# Designing a minibinder against single-stranded DNA-binding protein

The target is single-stranded DNA-binding protein from Pseudomonadota.

Target sequence: MQKNVFVGNLAKTPTITGTGDRAVARFTLIANEYAGKDRETGEARERSVSIQFTAFRGKAESIAKHAMRGDQLIVDYRVENNDYEKDGETVYGFNFIVEDFQFGAPGKEKREQFKASV

Starting binder sequence: GFRLLKEFYRELKRAGAGNEEFQRLFRELDRYFERAERRLGIESDEELIDQFYMIVANMPEEFQRFVNRQDREFYARNQ

Predicted structure:
Amino acid sequence: MQKNVFVGNLAKTPTITGTGDRAVARFTLIANEYAGKDRETGEARERSVSIQFTAFRGKAESIAKHAMRGDQLIVDYRVENNDYEKDGETVYGFNFIVEDFQFGAPGKEKREQFKASV
Amino acid sequence: GFRLLKEFYRELKRAGAGNEEFQRLFRELDRYFERAERRLGIESDEELIDQFYMIVANMPEEFQRFVNRQDREFYARNQ
């Protein structure tokens, strides 16, 4: 059983390939996380964490249609193995598959676009 | 199905034959189809189709736009 949630901001406006049942969108979310304190200044340190997600079908279309660079997404996801052979060796990898999502805070670009449409 | 995807791919290659920058990308997709033929009966058509579009989704945006234009035209004819 997996329980996975990631909250982050889009690194780029998502692209999509295919339509309908063939639709796939891949996108990267970036989250800044607390990474302890700087020993000399006492200031909080941050570390960026990024995950590339894959969405399918209606979720892919909704994300590609509405989301822009910098927008926050809240993603429930599953991790799948993505192992393949290259030159006789197994390359071990993972896919991060969107199961559900919500739009969070809009990014700067979306806020500017909204102002222009009023 | 997967058979229709192979027909689409043949048309993609034909439409993109004159673009030198696309040829490396077609070679990568050729390798995908070689692997996919070995996976027939093990993976579903849907899984194989998803893999194709996942691979394209990691390619340069110019190529993605080209594929999407061809995808729209091809599947409109085959509805």
């Amino acid at each position: 059983m997996q329980k996975n949630v990631f909250v982050g901001n889009l690194a780029k406006t998502p692209t999509i390939t295919g339509t309908g049942d063939r639709a796939v969108a891949r996108f990267t979310l970036i989250a800044n996380e607390y990474a302890g304190k700087d020993r000399e200044t006492g200031e909080a340190r941050e570390r960026s964490v990024s995950i590339q997600f894959t969405a399918f079908r209606g979720k892919a279309e909704s994300i590609a249609k509405h989301a822009m660079r910098g927008d926050q997404l809240i993603v429930d996801y599953r991790v799948e193995n993505n192992d393949y052979e290259k030159d006789g060796e197994t390359v071990y990898g993972f896919n991060f598959i969107v199961e559900d999502f919500q739009f969070g805070a809009p990014g700067k670009e979306k806020r500017e676009q909204f102002k222009a449409s009023v | 199905g997967f058979r229709l995807l192979k027909e689409f791919y043949r048309e993609l290659k034909r439409a993109g034959a004159g673009n030198e920058e696309f040829q490396r990308l077609f070679r990568e997709l050729d390798r995908y189809f070689e692997r996919a033929e070995r996976r027939l009966g093990i993976e579903s058509d849907e899984e194989l189709i998803d893999q194709f579009y996942m691979i394209v989704a990691n390619m340069p945006e110019e190529f993605q736009r080209f594929v999407n234009r061809q995808d729209r035209e091809f599947y409109a004819r085959n509805q």

Every structure and binding outcome here is a computational prediction, and none comes from an experiment.

## Helix 2 and the contacts around the target's R26

Is R27A in the binder likely to reinforce its interaction with the target? No, it likely leaves it as is. Neither arginine nor alanine at this helix 2 position touches the target steadily. The starting sequence remains the working design.

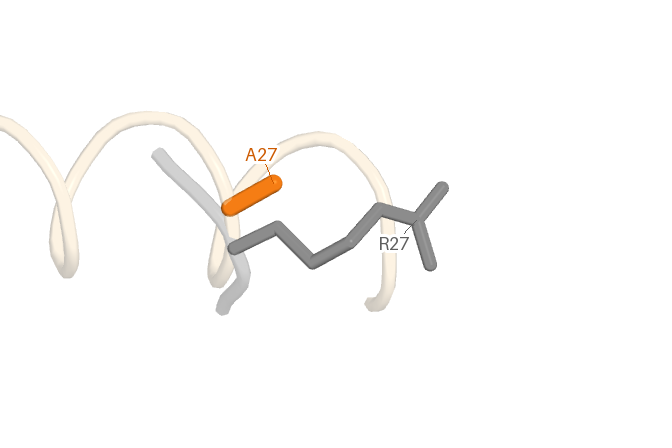
R27A has no target residue close enough to draw; close-ups show old side chains in gray, new ones in orange and target residues in blue. Each close-up shows one of several predicted models, with close polar atoms joined by dashes; the text follows the consensus of the predictions, so the two can differ.

Would the I49L+A57D variant outcompete the working design? No, it is predicted to lose by a wide margin. In helix 3, I49 rests against the target's R22 and A57 against its R26, but the variant has no reliable docked position. Aspartate may be hard to bury even beside an arginine, or leucine's different branching may fit poorly. Both edits are dropped.

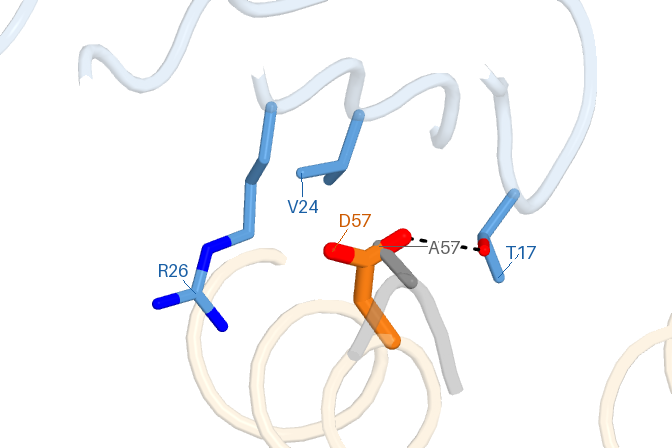
A57D is shown with target residues T17, V24 and R26.

Does A57M+N58Q improve recognition of the target? No, predicted recognition worsens. Methionine spreads beyond the target's R26 to T15, I16, T17, V24 and A25. However, binder N58 hydrogen-bonds to the target's R26 and Q52, whereas glutamine only grazes R26.

Binder N68 and D71 gain contacts, but binder E61 and Q64 lose their links to the target's T15, and the Y53 backbone loses its bond to the target's T17. The larger side chains may nudge the binder out of place, and the pair is set aside.

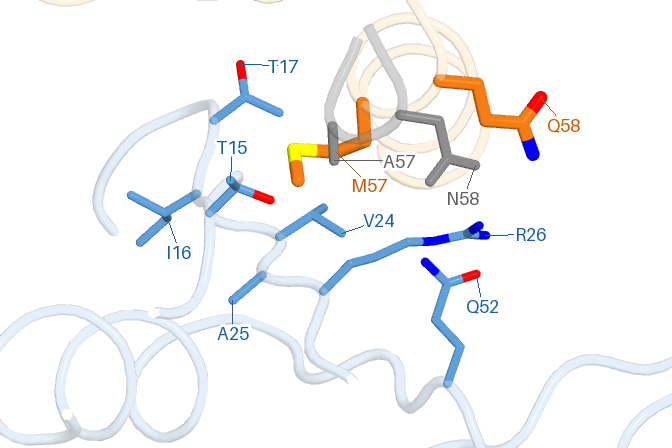
A57M+N58Q is shown with target residues T15 to T17, V24 to R26 and Q52.

## The target's loop from T15 to R22

Can the Y53F+E61K variant out-bind the working design? No, it is predicted to fall far short, with no dependable binding mode. Binder Y53 lies against the target's T17, G18, R22 and V24 and hydrogen-bonds to R22, while E61 in helix 4 touches the target's T15. Phenylalanine removes the hydroxyl, and lysine reverses a charge near an arginine-rich surface. Either could be responsible, and neither is kept.

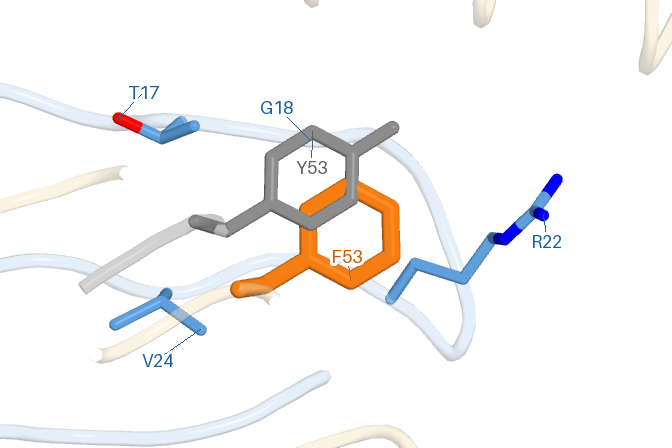
Y53F is shown with target residues T17, G18, R22 and V24.

What happens to affinity when Q64N+N68A is introduced? Predicted affinity falls, and the binder's placement becomes uncertain. In helix 4, Q64 hydrogen-bonds to the target's T15 and touches T17, while N68 bonds to the backbone of the target's I16 and G18. Asparagine has a shorter reach than glutamine and alanine's side chain cannot hydrogen-bond, so the grip on the loop probably loosens. The working design is unchanged.

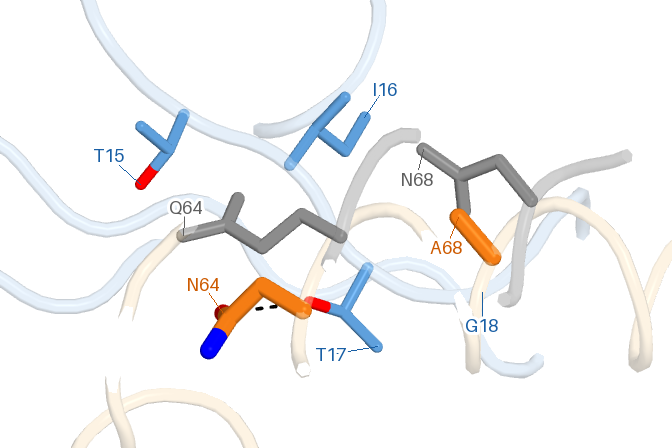
Q64N+N68A is shown with target residues T15, I16, T17 and G18.

## The start of helix 3 and positions off the interface

Is E47K likely to reinforce the interaction? Yes, it is likely reinforced. The helix 3 glutamate has no steady target contact, whereas lysine just brushes the target's E80. Replacing a negative charge with a positive one near that acid plausibly turns repulsion into attraction, even without a firm salt bridge. E47K enters the working design.

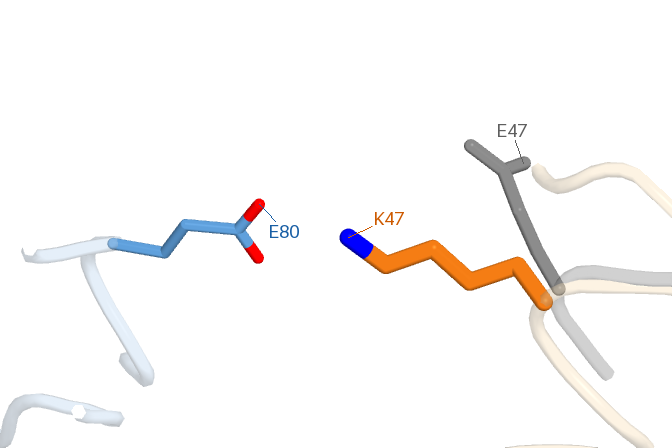
E47K is shown with target residue E80.

Would the L25H+E46Q variant outcompete the working design? Yes, the prediction is that it would. Binder E46 forms a salt bridge with the target's R57. Glutamine still rests against R57 and adds a hydrogen bond to the backbone of the target's D21, where a neutral amide may suit better than an acid. Position 25 in helix 2 has no steady target contact either way, though its contribution cannot be separated out. Both edits carry forward.

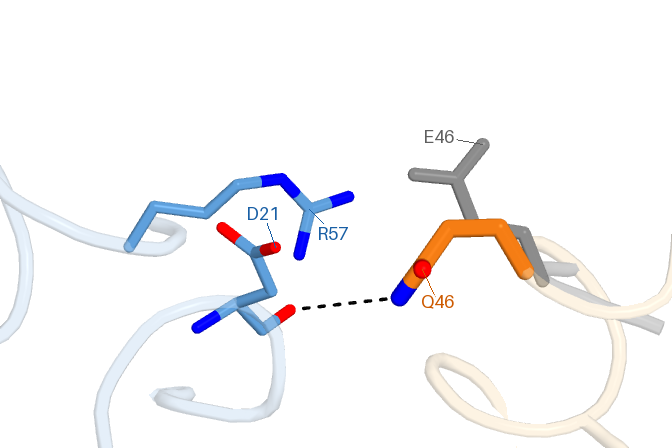
E46Q is shown with target residues D21 and R57.

Does R27A+F66L improve recognition? Yes, predicted recognition improves. Neither position, in helix 2 or helix 4, touches the target steadily before or after. Elsewhere, binder D71 gains a hydrogen bond to the target's T19, and binder Y53 loses its bond to the target's R22.

R27A alone was neutral in the starting sequence, which hints at F66L, but that edit is never tried alone and the contacts offer no clear explanation. Both join the working design.

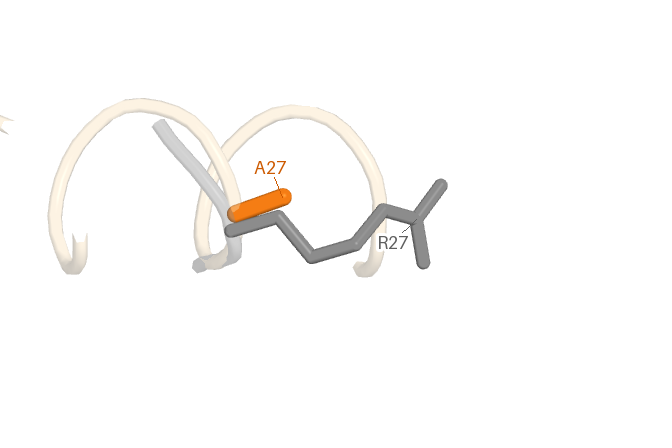
R27A is shown with no target residue near enough to draw.

Can the I49V+Q70L variant out-bind the working design? No, a tie is predicted. Valine at binder position 49 leans on the target's R22 just as isoleucine does, and position 70 in helix 4 makes no steady target contact with either side chain. Neither edit is adopted.

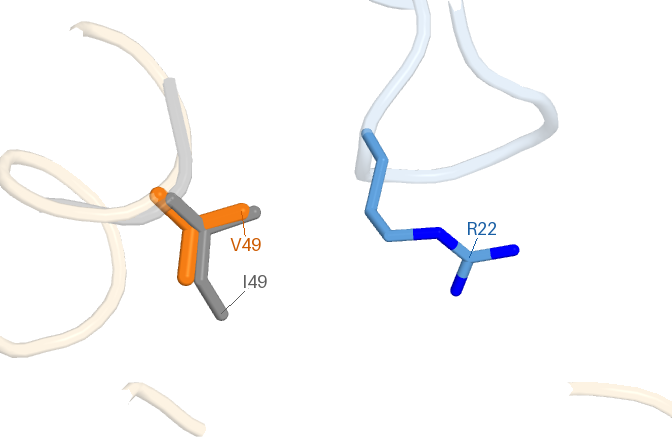
I49V is shown with target residue R22.

## Around the target's R22 and R57

What happens to affinity when I49Q+Y75D is introduced? Predicted affinity falls sharply, and no credible complex emerges. Binder I49 in helix 3 and Y75 in helix 4 both lie against the target's R22. Arginine has a greasy stem and a flat tip that suit aliphatic and aromatic neighbors, and two polar replacements probably strip that support despite aspartate's complementary charge. The pair is discarded.

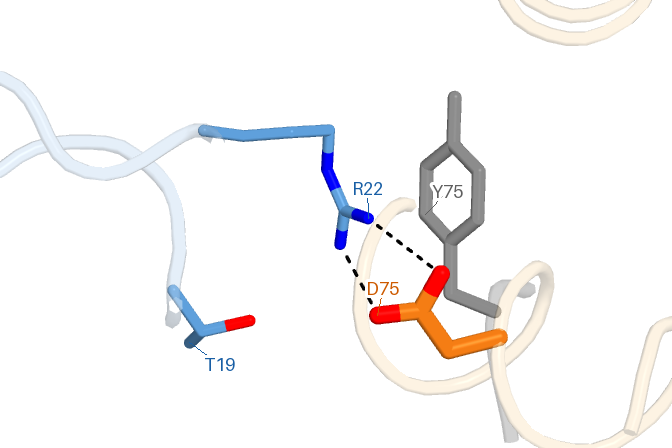
Y75D is shown with target residues T19 and R22.

Is D50H+Q64D likely to reinforce the interaction? No, it is likely to undermine it severely. Binder D50 touches the target's F56 and forms a salt bridge with R57. Histidine contacts the target's R22, F56 and R57 and bonds to the D21 backbone, but gives up the salt bridge. Aspartate at binder position 64 bonds to the target's T17 instead of T15.

Binder M54 gains contact with the target's V24, yet binder Y53, M54 and N58 lose hydrogen bonds to the target's T17, R26 and Q52, respectively. The new contacts apparently cannot repay these losses, and neither edit stays.

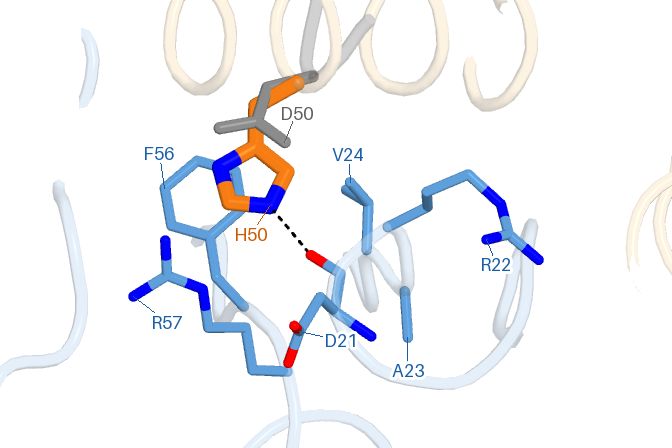
D50H is shown with target residues D21 to V24, F56 and R57.

Would I49V alone outcompete the working design? Plausibly not; they look evenly matched in the prediction. Valine again touches the target's R22, and binder M54 picks up the target's N95. Isoleucine's extra carbon seems dispensable here, but with no gain from removing it, I49 stays.

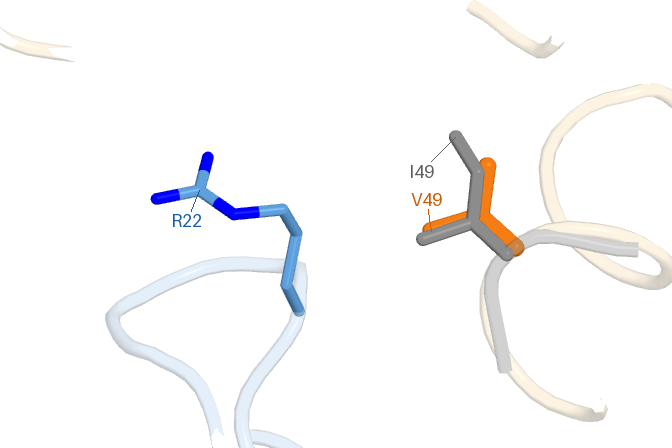
I49V is shown beside target residue R22.

## Polar contacts along helices 3 and 4, and the flank of helix 2

Does N58E+D71H improve recognition? No, predicted recognition worsens greatly. Glutamate at binder position 58 forms a salt bridge with the target's R26 but gives up the hydrogen bond to Q52. Histidine at binder position 71 still bonds to the target's T19 and touches G18 and R22, but lacks aspartate's salt bridge to R22. The binder's M54 backbone also loses its bond to the target's R26. Salt bridges do not seem interchangeable here, and both edits are rejected.

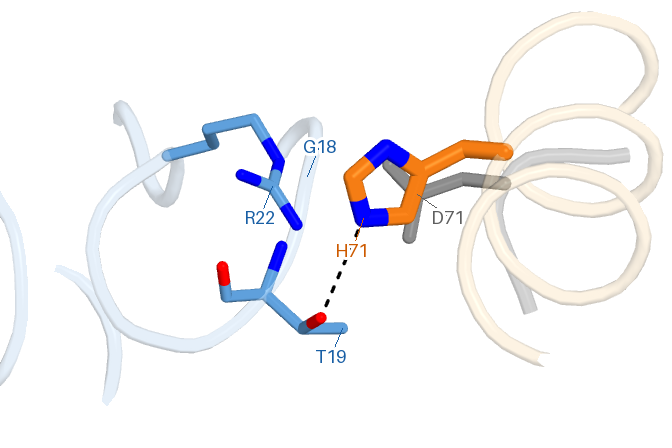
D71H is shown with target residues G18, T19 and R22.

Can the R31A variant out-bind the working design? No, it is expected to tie. This helix 2 position has no steady target contact as arginine or alanine, so trimming it probably matters little. R31 is retained.

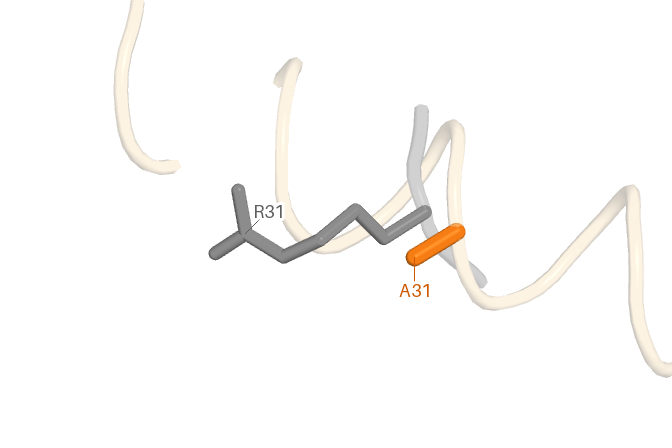
R31A is shown with no target residue within drawing range.

What happens to affinity when V56T+Q64H is introduced? Predicted affinity falls. Binder V56 rests against the target's T17, and the similarly shaped threonine hydrogen-bonds to it instead. Histidine preserves Q64's contacts with the target's T15 and T17, while the binder's M54 backbone loses its bond to the target's R26. Burying a hydroxyl may cost more than its bond returns, but the contacts do not settle the cause. Neither edit is kept.

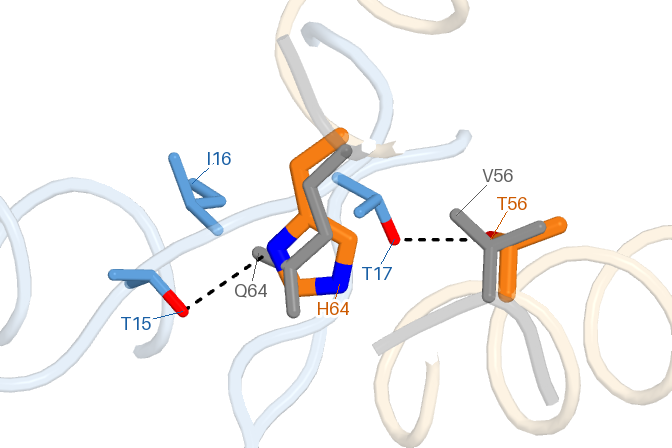
V56T+Q64H is shown with target residues T15, I16 and T17.

Is N58Y+D71Q likely to reinforce the interaction? No, it is likely to undermine it badly, and the variant cannot be placed with confidence. Tyrosine may crowd the spot where binder N58 meets the target's R26 and Q52. Glutamine, like histidine before it, lacks the negative charge that pairs binder D71 with the target's R22. The working design stands.

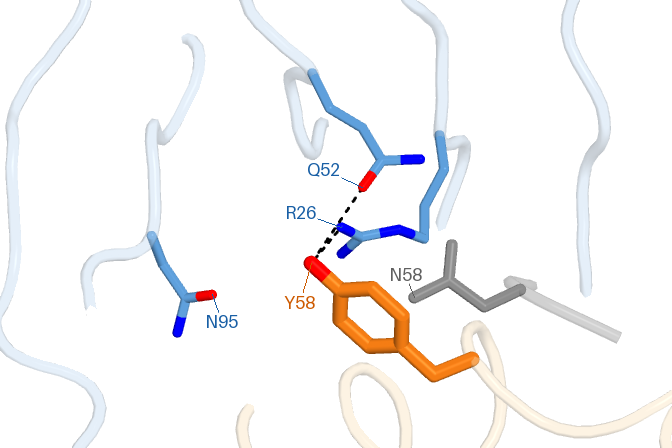
N58Y is shown with target residues R26, Q52 and N95.

## What this target wants from a binder

The best design carries L25H+R27A+E46Q+E47K+F66L. It is predicted to bind far better than the starting sequence, through a confidently modelled interface.

Final binder sequence: GFRLLKEFYRELKRAGAGNEEFQRHFAELDRYFERAERRLGIESDQKLIDQFYMIVANMPEEFQRLVNRQDREFYARNQ

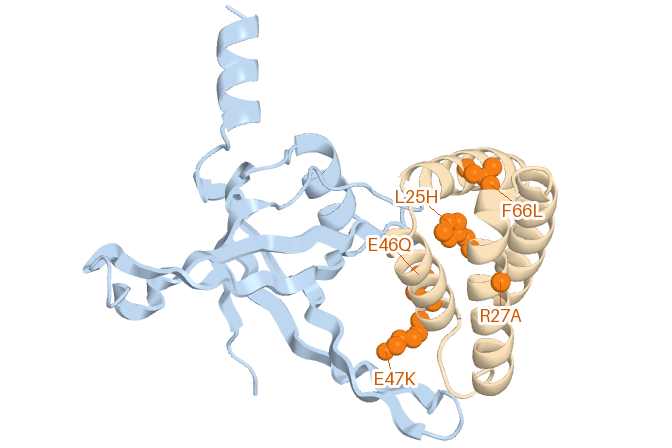
The final complex shows the target in pale blue, the binder in pale orange and the side chains that differ from the start as orange spheres.

The predictions favor keeping the center of the interface intact, though most evidence comes from paired edits that do not isolate one residue. In the binder's helix 3, they favor aromatic Y53 against the target's loop, nonpolar V56 on its T17, and small A57 and N58 by its R26 and Q52. Binder M54, never edited, covers the target's R26, T54 and F56. In helix 4, E61 touches the target's T15, and the amides Q64 and N68 hydrogen-bond to the stretch from T15 to G18.

Around the target's arginines, the predictions favor acids at binder positions 50 and 71, paired with R57 and R22, respectively. The target's R22 also appears to want isoleucine or valine at binder position 49 and tyrosine at 75. At the edge, lysine at binder position 47 is favored near the target's E80, and glutamine at 46 is favored together with L25H.

The predictions argue against bulk at binder positions 57 and 58, shorter side chains at 64 and 68, polar replacements at 49 and 75, and loss of the acids at 50 and 71. Extra contacts do not by themselves mean better predicted binding: the gains here all come from edits at the rim of the interface or away from it.